Biochemist: What surface does this nanobody cover on the sulfurtransferase TusA from Moraxellaceae?

Structural biologist: Mainly a helical face and an adjoining loop, with exposed hydrophobic side chains bordered by charged ones. All structures and binding effects here are computed, not measured.

Biochemist: The target sequence is MSQNTEQADKQTYEQTPNHTLDTKGLICPEPVMLLHKTIRKAAGGECIEVLATDPATTRDIPNFCRHLGHTLSLEQTLEDGSYRYLIIKKN

The starting nanobody is QVQLVESGGGSVQPGESLRLSCQASGRISNLAIMAWYRQAPGKQRELVARIFIRGSIKYGDSAWGRFTISRDNTRNTVYLQMTSLNVEDTAVYYCNGEEFDFGEDFEEYEYWGRGTQVTVSS

Predicted structure:
């Protein structure tokens, strides 16, 4: 019975999102279209949280960050099978 | 350039319906996203509904269950069917359109209409 100990020992230093973009139910290329809008409104160094259900985002969002120079600081699959991303806008 | 022209606004009583239209014209390749926003006096502009060229829809919180967005891609026109209107729906309604260029650099072009007034009062 050590589940609470291992969970308590892990600590995430993720940046608190400045913006949240909910793209659940949308499909390629719609999440990335909205991500472009959100990135434009953010200041450099701000954190954007993206929520998604389309598996294509597991390729498309890392590619977006790589091509534009943003940092993908978190990529996770949530308990309900949806995806969550944290993106730090480049300066 | 692209021009967006709204129509269909007006004055109605609570519980009535209105249908807004917005036609895009000018040098249009494809408006990937069309949307309705609204701004009530003293409030910030807020999203009412968004529709993608492929038909995917996202509604804003204020539209929940009462408004329906649709689009006719052959006419570059977006519609907002509003039902069960109440006084809190009084606002200027703005058409919005976005075009994306996925070339070497991602480019985004955004267009706004002048707005159409919707007034709900008894």
């Amino acid at each position: 019975m050590s589940q609470n100990t291992e969970q308590a020992d892990k600590q995430t230093y993720e940046q608190t999102p400045n913006h949240t973009l909910d793209t659940k139910g949308l499909i390629c290329p719609e999440p990335v279209m909205l991500l472009h809008k959100t990135i434009r409104k953010a200041a450099g160094g701000e954190c954007i949280e993206v929520l998604a259900t389309d598996p294509a985002t597991t390729r498309d969002i890392p590619n977006f960050c790589r091509h534009l120079g943003h940092t993908l600081s978190l990529e996770q699959t949530l308990e309900d099978g949806s995806y969550r991303y944290l993106i730090i806008k480049k300066n | 350039q692209v021009q967006l022209v709204e129509s269909g606004g007006g004055s109605v009583q609570p519980g009535e319906s209105l249908r807004l239209s917005c036609q895009a014209s000018g040098r249009i390749s494809n408006l990937a996203i069309m949307a309705w926003y609204r701004q009530a006096p003293g409030k910030q502009r807020e999203l009412v509904a968004r529709i993608f060229i492929r038909g995917s829809i996202k509604y804003g919180d204020s539209a929940w269950g009462r408004f329906t967005i649709s689009r006719d891609n052959t006419r570059n026109t977006v519609y907002l069917q509003m039902t069960s209107l109440n006084v809190e729906d009084t606002a200027v309604y703005y058409c919005n359109g976005e075009e994306f260029d996925f070339g070497e650099d991602f480019e985004e072009y955004e267009y706004w209409g002048r707005g159409t007034q919707v007034t709900v009062s008894s």

Numbering runs sequentially along each chain, not by an antibody scheme. Every substitution is in the binder, and each design is built on and compared with the incumbent, the best so far. What do p.Ala32Trp, p.Phe52His and p.Arg54Asp do to binding?

Structural biologist: They greatly impair predicted binding, and no reliable complex emerges. Ala32 in CDR1 touches target Met33. In CDR2, Phe52 covers target Leu26, Glu30, Met33 and Leu34, while Arg54 hydrogen-bonds to the target's Cys28 backbone. Crowding and lost hydrophobic contact are both plausible.

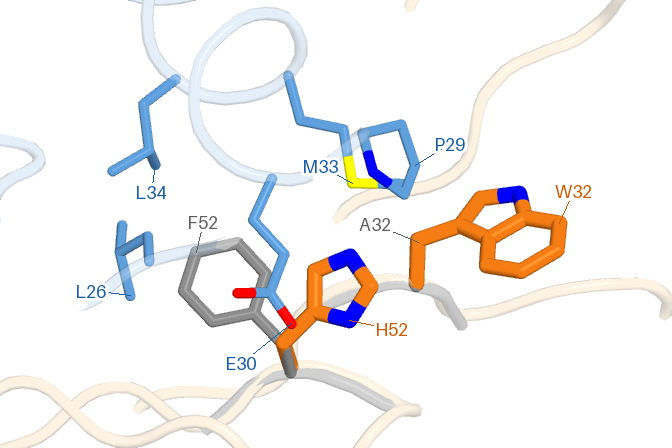
Substitutions p.Phe52His and p.Ala32Trp on the earlier pose, with old side chains gray, new ones orange and target residues, including Glu30, Met33 and Leu34, blue. Each close-up shows one of several predicted models, with close polar atoms joined by dashes; only those that persist from model to model count as bonds in the text.

Biochemist: Do p.Glu98Pro and p.Glu108Asn make a better or a worse binder?

Structural biologist: A far worse one, by prediction, with no dependable pose. These CDR3 glutamates form salt bridges with target Lys37 and Arg40, respectively. Both charges go, and proline may also distort the loop.

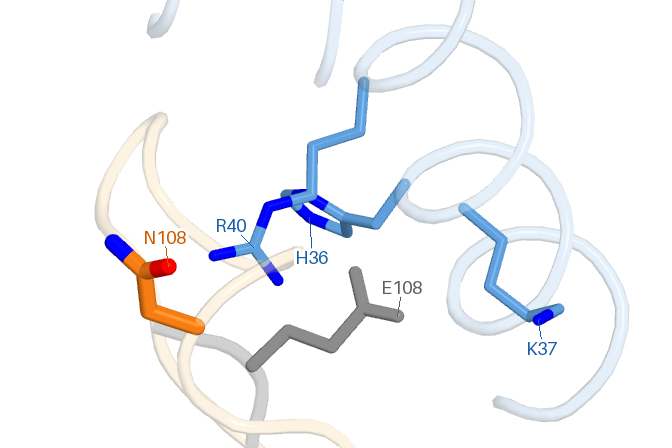
Substitution p.Glu108Asn on the earlier pose, near target His36, Lys37 and Arg40.

Biochemist: Rate p.Ala32Leu with p.Phe52Pro: helps, hurts, or neutral?

Structural biologist: Hurts badly in the model, which cannot place the binder with confidence. Proline removes the ring lying across target Met33 and Leu34, and leucine may not fit where alanine does.

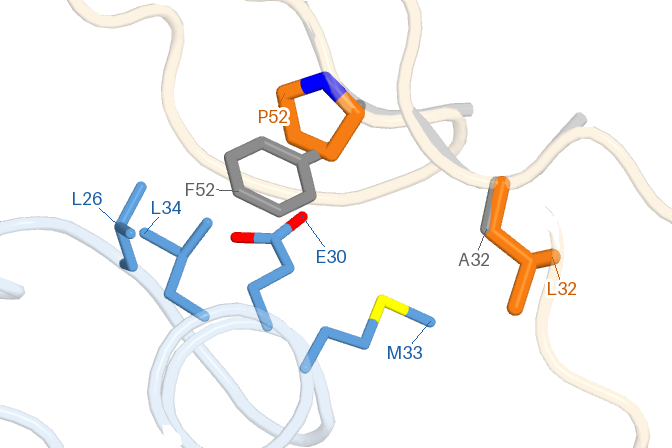
Substitutions p.Phe52Pro and p.Ala32Leu on the earlier pose, near target Leu26, Met33 and Leu34.

Biochemist: Explain the effect of p.Arg50Glu, p.Ser56Arg and p.Phe100Met.

Structural biologist: Predicted binding falls sharply, and the pose is uncertain. Arg50 in CDR2 rests on target Leu34 near Lys37, Ser56 hydrogen-bonds to target Glu30, and Phe100 in CDR3 touches target Met33. The new charges look complementary, so simple charge matching doesn't explain this.

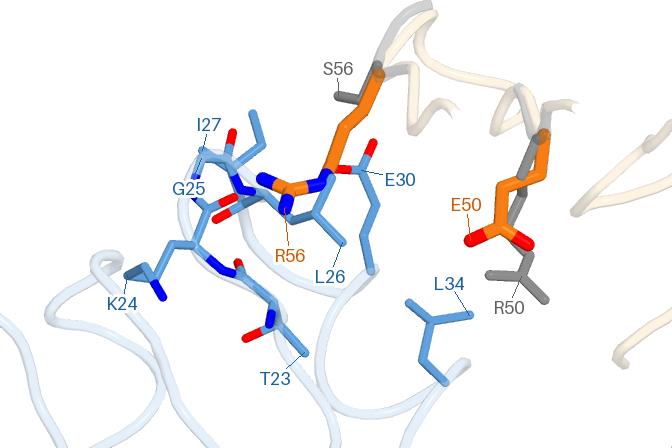
Substitutions p.Ser56Arg and p.Arg50Glu on the earlier pose, near target Leu26, Glu30 and Leu34.

Biochemist: Better or worse with p.Ser56Asp, p.Glu98Asp and p.Phe106Tyr?

Structural biologist: Better, as predicted, and this becomes the incumbent. Tyr106 in CDR3 keeps the ring's contacts with target His36 and Leu68, reaches His67 and adds a hydrogen bond involving backbone with His36. Asp98 retains the bridge to target Lys37. Asp56 trades a hydrogen bond for a like-charge contact with target Glu30, so the gain may lie elsewhere.

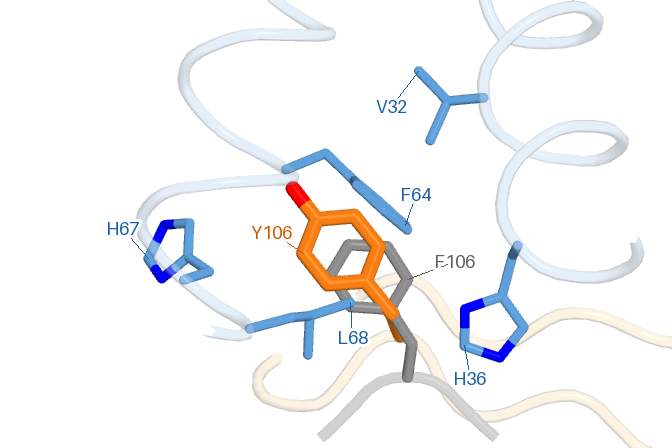
Substitution p.Phe106Tyr beside target His36, His67 and Leu68.

Biochemist: How do you rate p.Phe52Trp, p.Phe100Ile and p.Tyr106Trp?

Structural biologist: They hurt modelled binding severely, leaving no trustworthy pose. Tryptophan may be too bulky against target Leu34 at position 52, or His36 at 106. Isoleucine replaces a ring that now spans target Met33, His36 and Lys37.

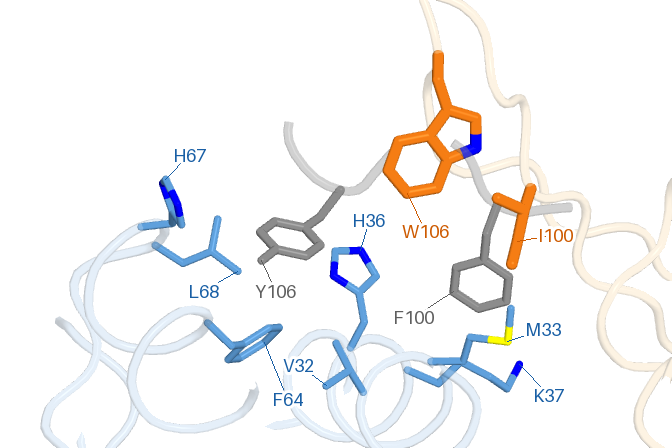
Substitutions p.Tyr106Trp and p.Phe100Ile on the earlier pose, near target Met33, His36 and His67.

Biochemist: What happens with p.Ala32Gly, p.Asp56Ile and p.Glu108Asp?

Structural biologist: They impair predicted binding. Gly32 only grazes target Met33, and Ile56 leaves target Glu30 for Leu26. Asp108 keeps the bridge to target Arg40 and gains a hydrogen bond to His36, but loses Lys37. The binder's Lys58 and Tyr106 each lose a hydrogen bond too, which may outweigh the new contacts.

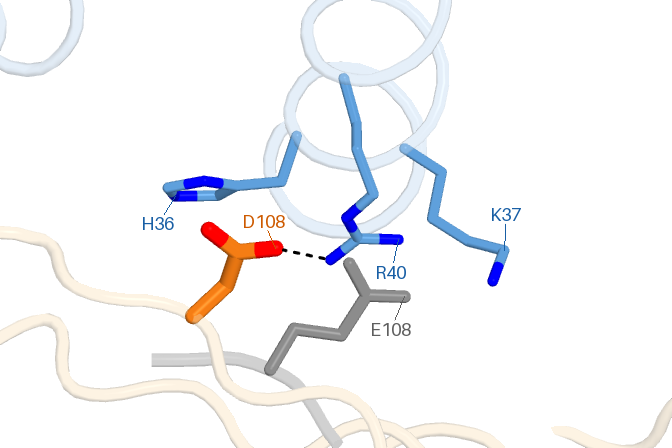
Substitution p.Glu108Asp beside target His36, Lys37 and Arg40.

Biochemist: Is the binder better or worse with p.Phe52Tyr and p.Asp56Thr?

Structural biologist: Much worse by prediction, without a credible pose. Threonine removes the like charge beside target Glu30, which sounds harmless. Tyrosine's hydroxyl may be hard to accommodate near target Leu26 and Leu34, though neither change is tested alone.

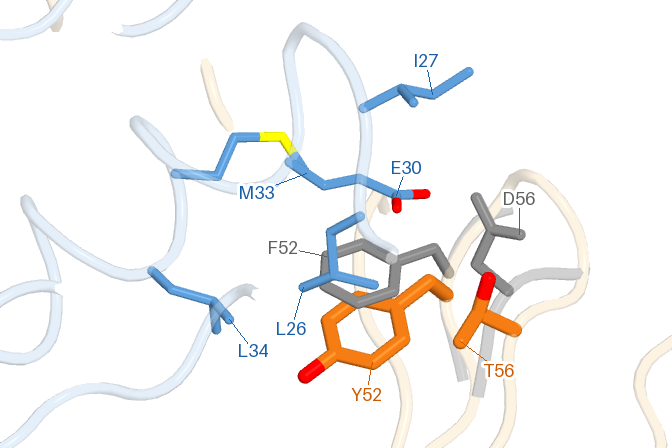
Substitutions p.Phe52Tyr and p.Asp56Thr near target Leu26, Glu30 and Leu34.

Biochemist: Rate p.Ile33His, p.Phe52Gln and p.Lys58Leu.

Structural biologist: They are expected to hurt greatly, and the pose is unresolved. Two hydrophobic residues touching target Met33 turn polar, and leucine cannot make the hydrogen bond that CDR2's Lys58 offers the target's Lys24 backbone.

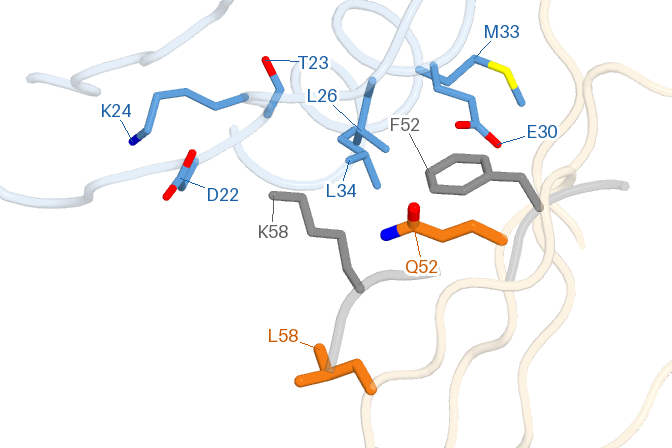
Substitutions p.Phe52Gln and p.Lys58Leu near target Lys24, Leu26 and Met33.

Biochemist: What do p.Ala32Phe and p.Phe52Asn do?

Structural biologist: They strongly impair computed binding, with no convincing placement. Both positions touch target Met33, but a ring at 32 apparently cannot make up for a small polar residue at 52, and may itself crowd the site.

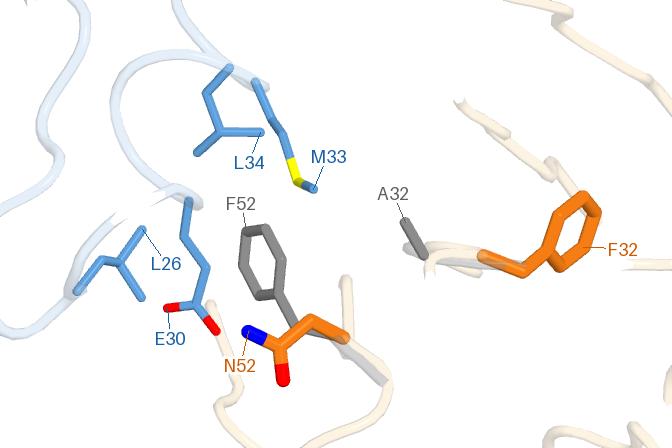
Substitutions p.Phe52Asn and p.Ala32Phe on the earlier pose, near target Met33 and Leu34.

Biochemist: Do p.Arg50Val, p.Asp56Asn and p.Asp98Tyr give a better or a worse binder?

Structural biologist: A far worse one in the model, lacking a reliable pose. Valine may fall short of target Leu34, and asparagine neutralizes the charge beside target Glu30. The clearest chemical loss is Asp98's salt bridge to target Lys37.

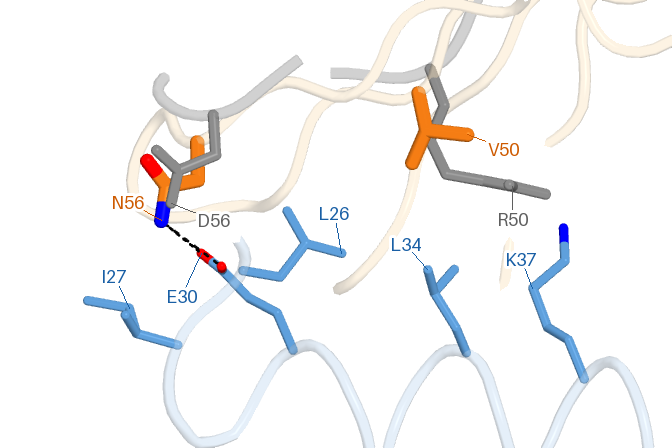
Substitutions p.Asp56Asn and p.Arg50Val near target Glu30, Leu34 and Lys37.

Biochemist: Your rating for p.Phe52Leu with p.Asp98Arg?

Structural biologist: Hurts heavily, by prediction, and the complex is uncertain. Leucine offers target Met33 and Leu34 less surface than the ring, while arginine puts a positive charge where an acid pairs with target Lys37.

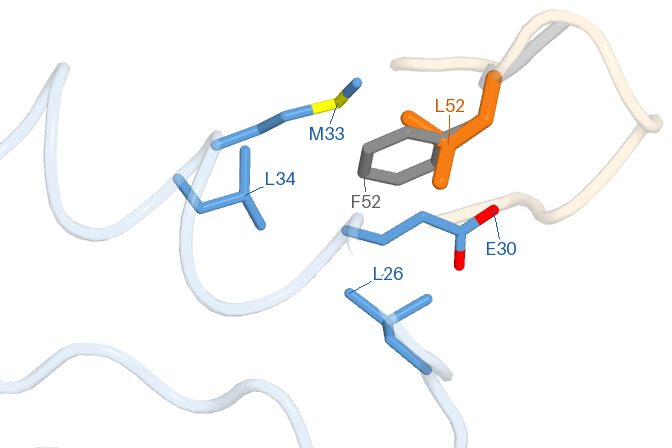
Substitution p.Phe52Leu on the earlier pose, near target Leu26, Met33 and Leu34.

Biochemist: Explain what p.Phe52Asn, p.Arg54Asn and p.Asp56Gly do.

Structural biologist: They greatly weaken predicted binding, and no firm pose appears. Arg54 only skims the target from Ile27 to Glu30 here, and Asp56 sits against Glu30, so losing Phe52's broad contact seems the likelier cause.

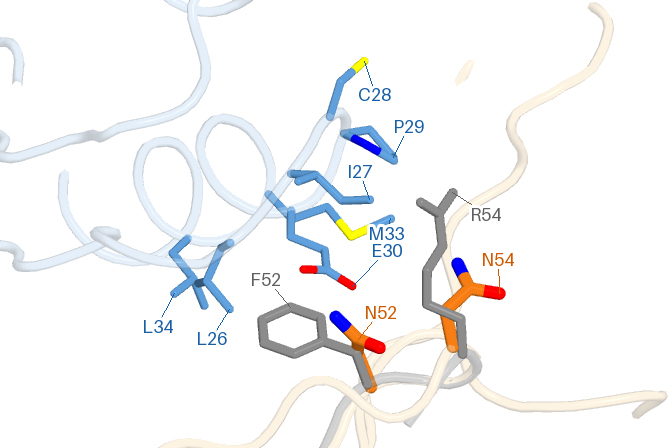
Substitutions p.Phe52Asn and p.Arg54Asn on the earlier pose, near target Ile27, Glu30 and Met33.

Biochemist: Better or worse with p.Ile33Met, p.Phe100Met and p.Glu108Arg?

Structural biologist: Far worse as modelled, with no dependable pose. The methionines keep hydrophobic character at two positions facing target Met33. Arginine, however, replaces an acid bridging target Lys37 and Arg40, and probably repels both.

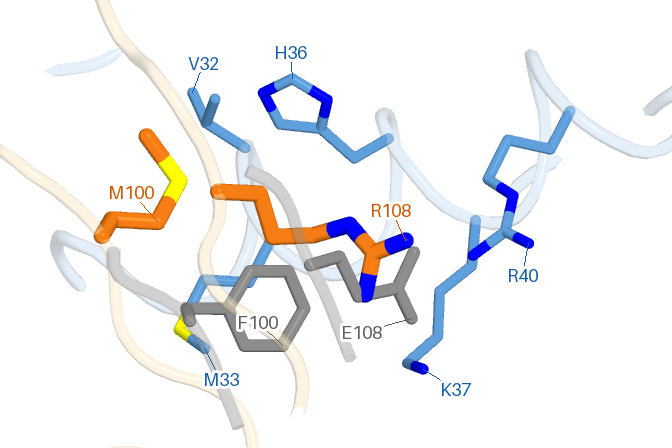
Substitutions p.Glu108Arg and p.Phe100Met near target Met33, Lys37 and Arg40.

Biochemist: Rate p.Arg54Phe with p.Glu108Asp.

Structural biologist: Hurts badly in the prediction, which settles on no pose. The shorter acid may not reach both target Lys37 and Arg40. Yet an earlier design with Asp108 keeps its pose, so suspicion also falls on placing a ring beside the target's Ile27 loop.

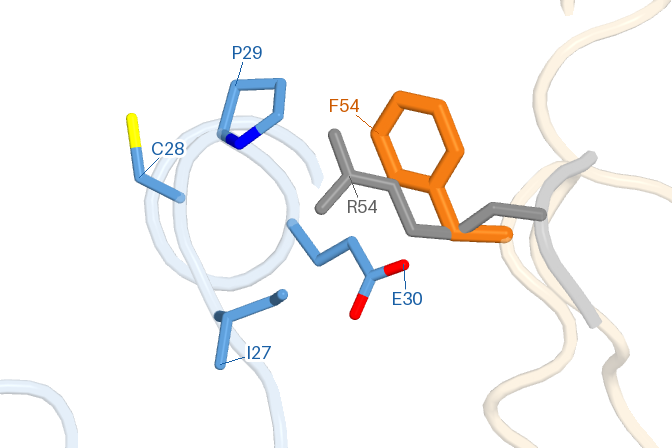
Substitution p.Arg54Phe on the earlier pose, near target Ile27, Pro29 and Glu30.

Biochemist: What do p.Ile33Leu and p.Glu108Tyr do to binding?

Structural biologist: They enhance predicted binding, giving a new incumbent. Tyr108 gives up two salt bridges to lie against target Met33 and His36, while the binder's Leu33 brushes target Met33, Leu34 and Lys37. Other contacts shift: Arg54 bridges to target Glu30, Asp56 moves from Glu30 to Leu26, Phe52 leaves Leu26, and Asn96 hydrogen-bonds to target Lys37. Aromatic packing and better charge pairing may both contribute.

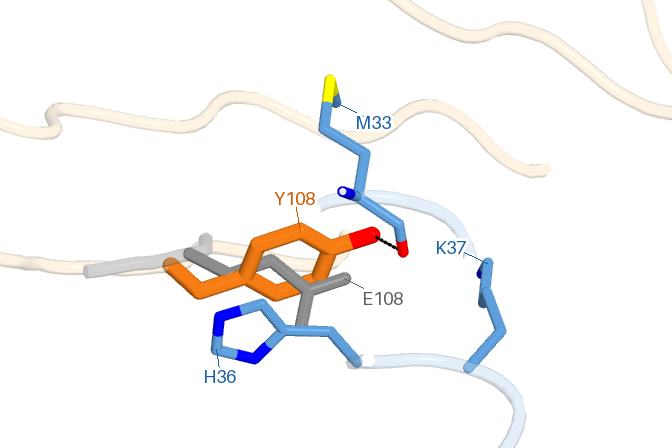
Substitution p.Glu108Tyr, with the old binder laid onto the new pose, near target Met33, His36 and Lys37.

Biochemist: Is it a better or a worse binder with p.Arg54Gly, p.Asp98Glu and p.Tyr106Phe?

Structural biologist: Far worse, by prediction. Glycine loses Arg54's contact with target Ile27 and its bridge to Glu30, and Asp56 again sits near that acid. Glu98 bridges both target Lys37 and Arg40, though Asn96 loses its hydrogen bond. Phe106 keeps the contacts with target Phe64 and His67, so losing the arginine is my inferred cause.

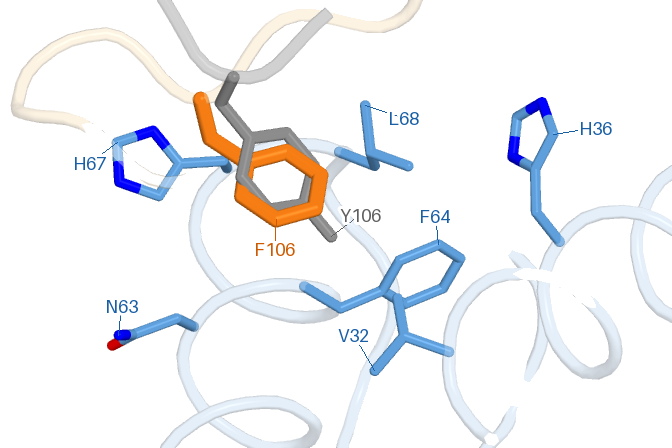
Substitution p.Tyr106Phe beside target His36, Phe64 and His67.

Biochemist: How do you rate p.Arg50Leu, p.Phe100Ala and p.Phe102Leu?

Structural biologist: They help modelled binding, and this design becomes the incumbent. Leu50 keeps the contact with target Leu34 without bringing a charge. Ala100 still touches target Met33 but gives up Pro29 and Val32, while Leu102 in CDR3 holds Pro29 and picks up Val32. Smaller side chains may let the loop settle, despite Glu110 losing its bridge to target Lys37 and Asp56 returning to Glu30.

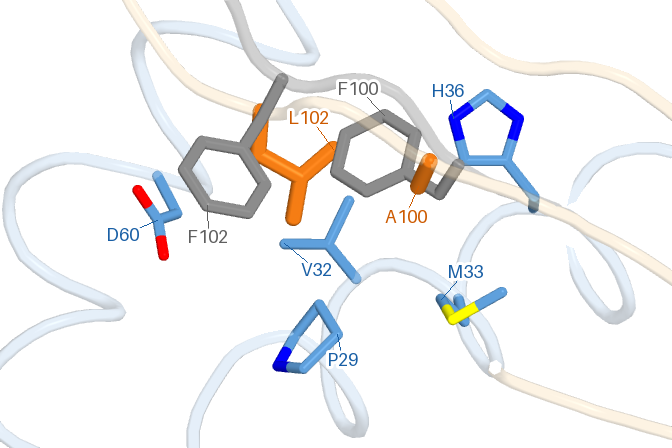
Substitutions p.Phe102Leu and p.Phe100Ala near target Pro29, Val32 and Met33.

Biochemist: Explain the effect of p.Phe52Leu, p.Asp56Ala and p.Tyr106His.

Structural biologist: They impair predicted binding. Leu52 keeps target Glu30 and Leu34 but loses Met33, and Ala56 loses Glu30 and scarcely reaches target Leu26. His106 preserves the tyrosine's hydrogen bond to target His36 and its packing on Phe64 and His67. Thinner CDR2 packing is the likeliest explanation.

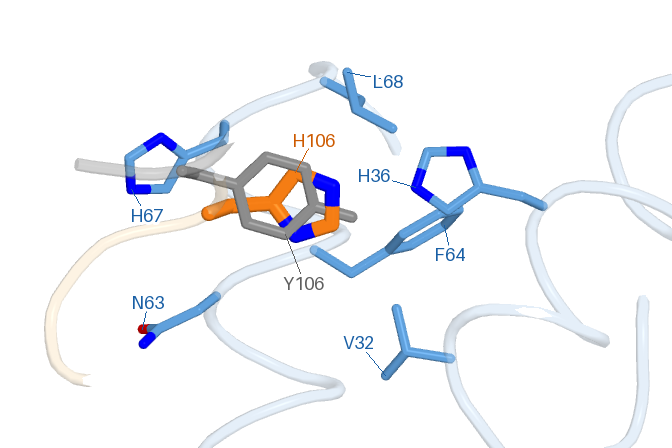
Substitution p.Tyr106His beside target His36, Phe64 and His67.

Biochemist: Which design is best overall?

Structural biologist: The incumbent, carrying p.Ile33Leu, p.Arg50Leu, p.Ser56Asp, p.Glu98Asp, p.Phe100Ala, p.Phe102Leu, p.Phe106Tyr and p.Glu108Tyr. It is predicted to bind far better than the start, with a confidently modelled interface.

Its sequence is QVQLVESGGGSVQPGESLRLSCQASGRISNLALMAWYRQAPGKQRELVALIFIRGDIKYGDSAWGRFTISRDNTRNTVYLQMTSLNVEDTAVYYCNGDEADLGEDYEYYEYWGRGTQVTVSS

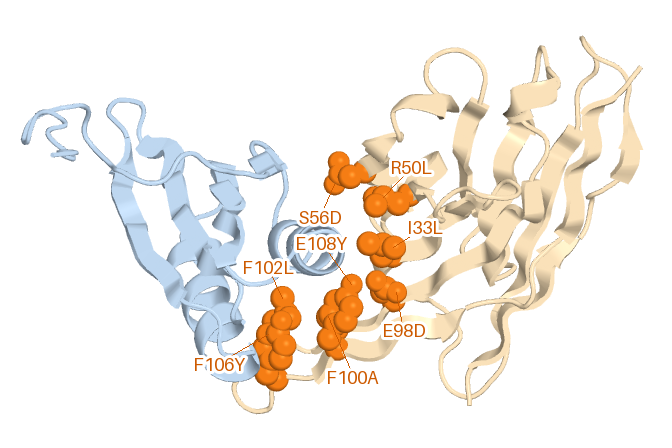
The whole final complex, with the target pale blue, the binder pale orange and side chains that differ from the start as orange spheres.

Biochemist: What does this target want from a binder?

Structural biologist: The predictions favor hydrophobic cover over target Met33 and Leu34, from the binder's Phe52, leucines at 33 and 50, and alanines at 32 and 100. They favor Leu102 against target Pro29 and Val32, and tyrosines at 106 and 108 around target His36, with Tyr106 extending to Phe64 and His67. At the edges, Asp98 and Asn96 meet target Lys37, Glu110 pairs with target Arg40, and Arg54 lies on target Ile27. Asp56 is tolerated despite its like charge with target Glu30.

Substitutions always come in groups, so individual credit remains an inference. Still, the predictions argue against replacing Phe52 or Arg54, putting bulk at 32, removing the acid at 98, or pointing a positive charge from 98 or 108 at the target's Lys37 and Arg40.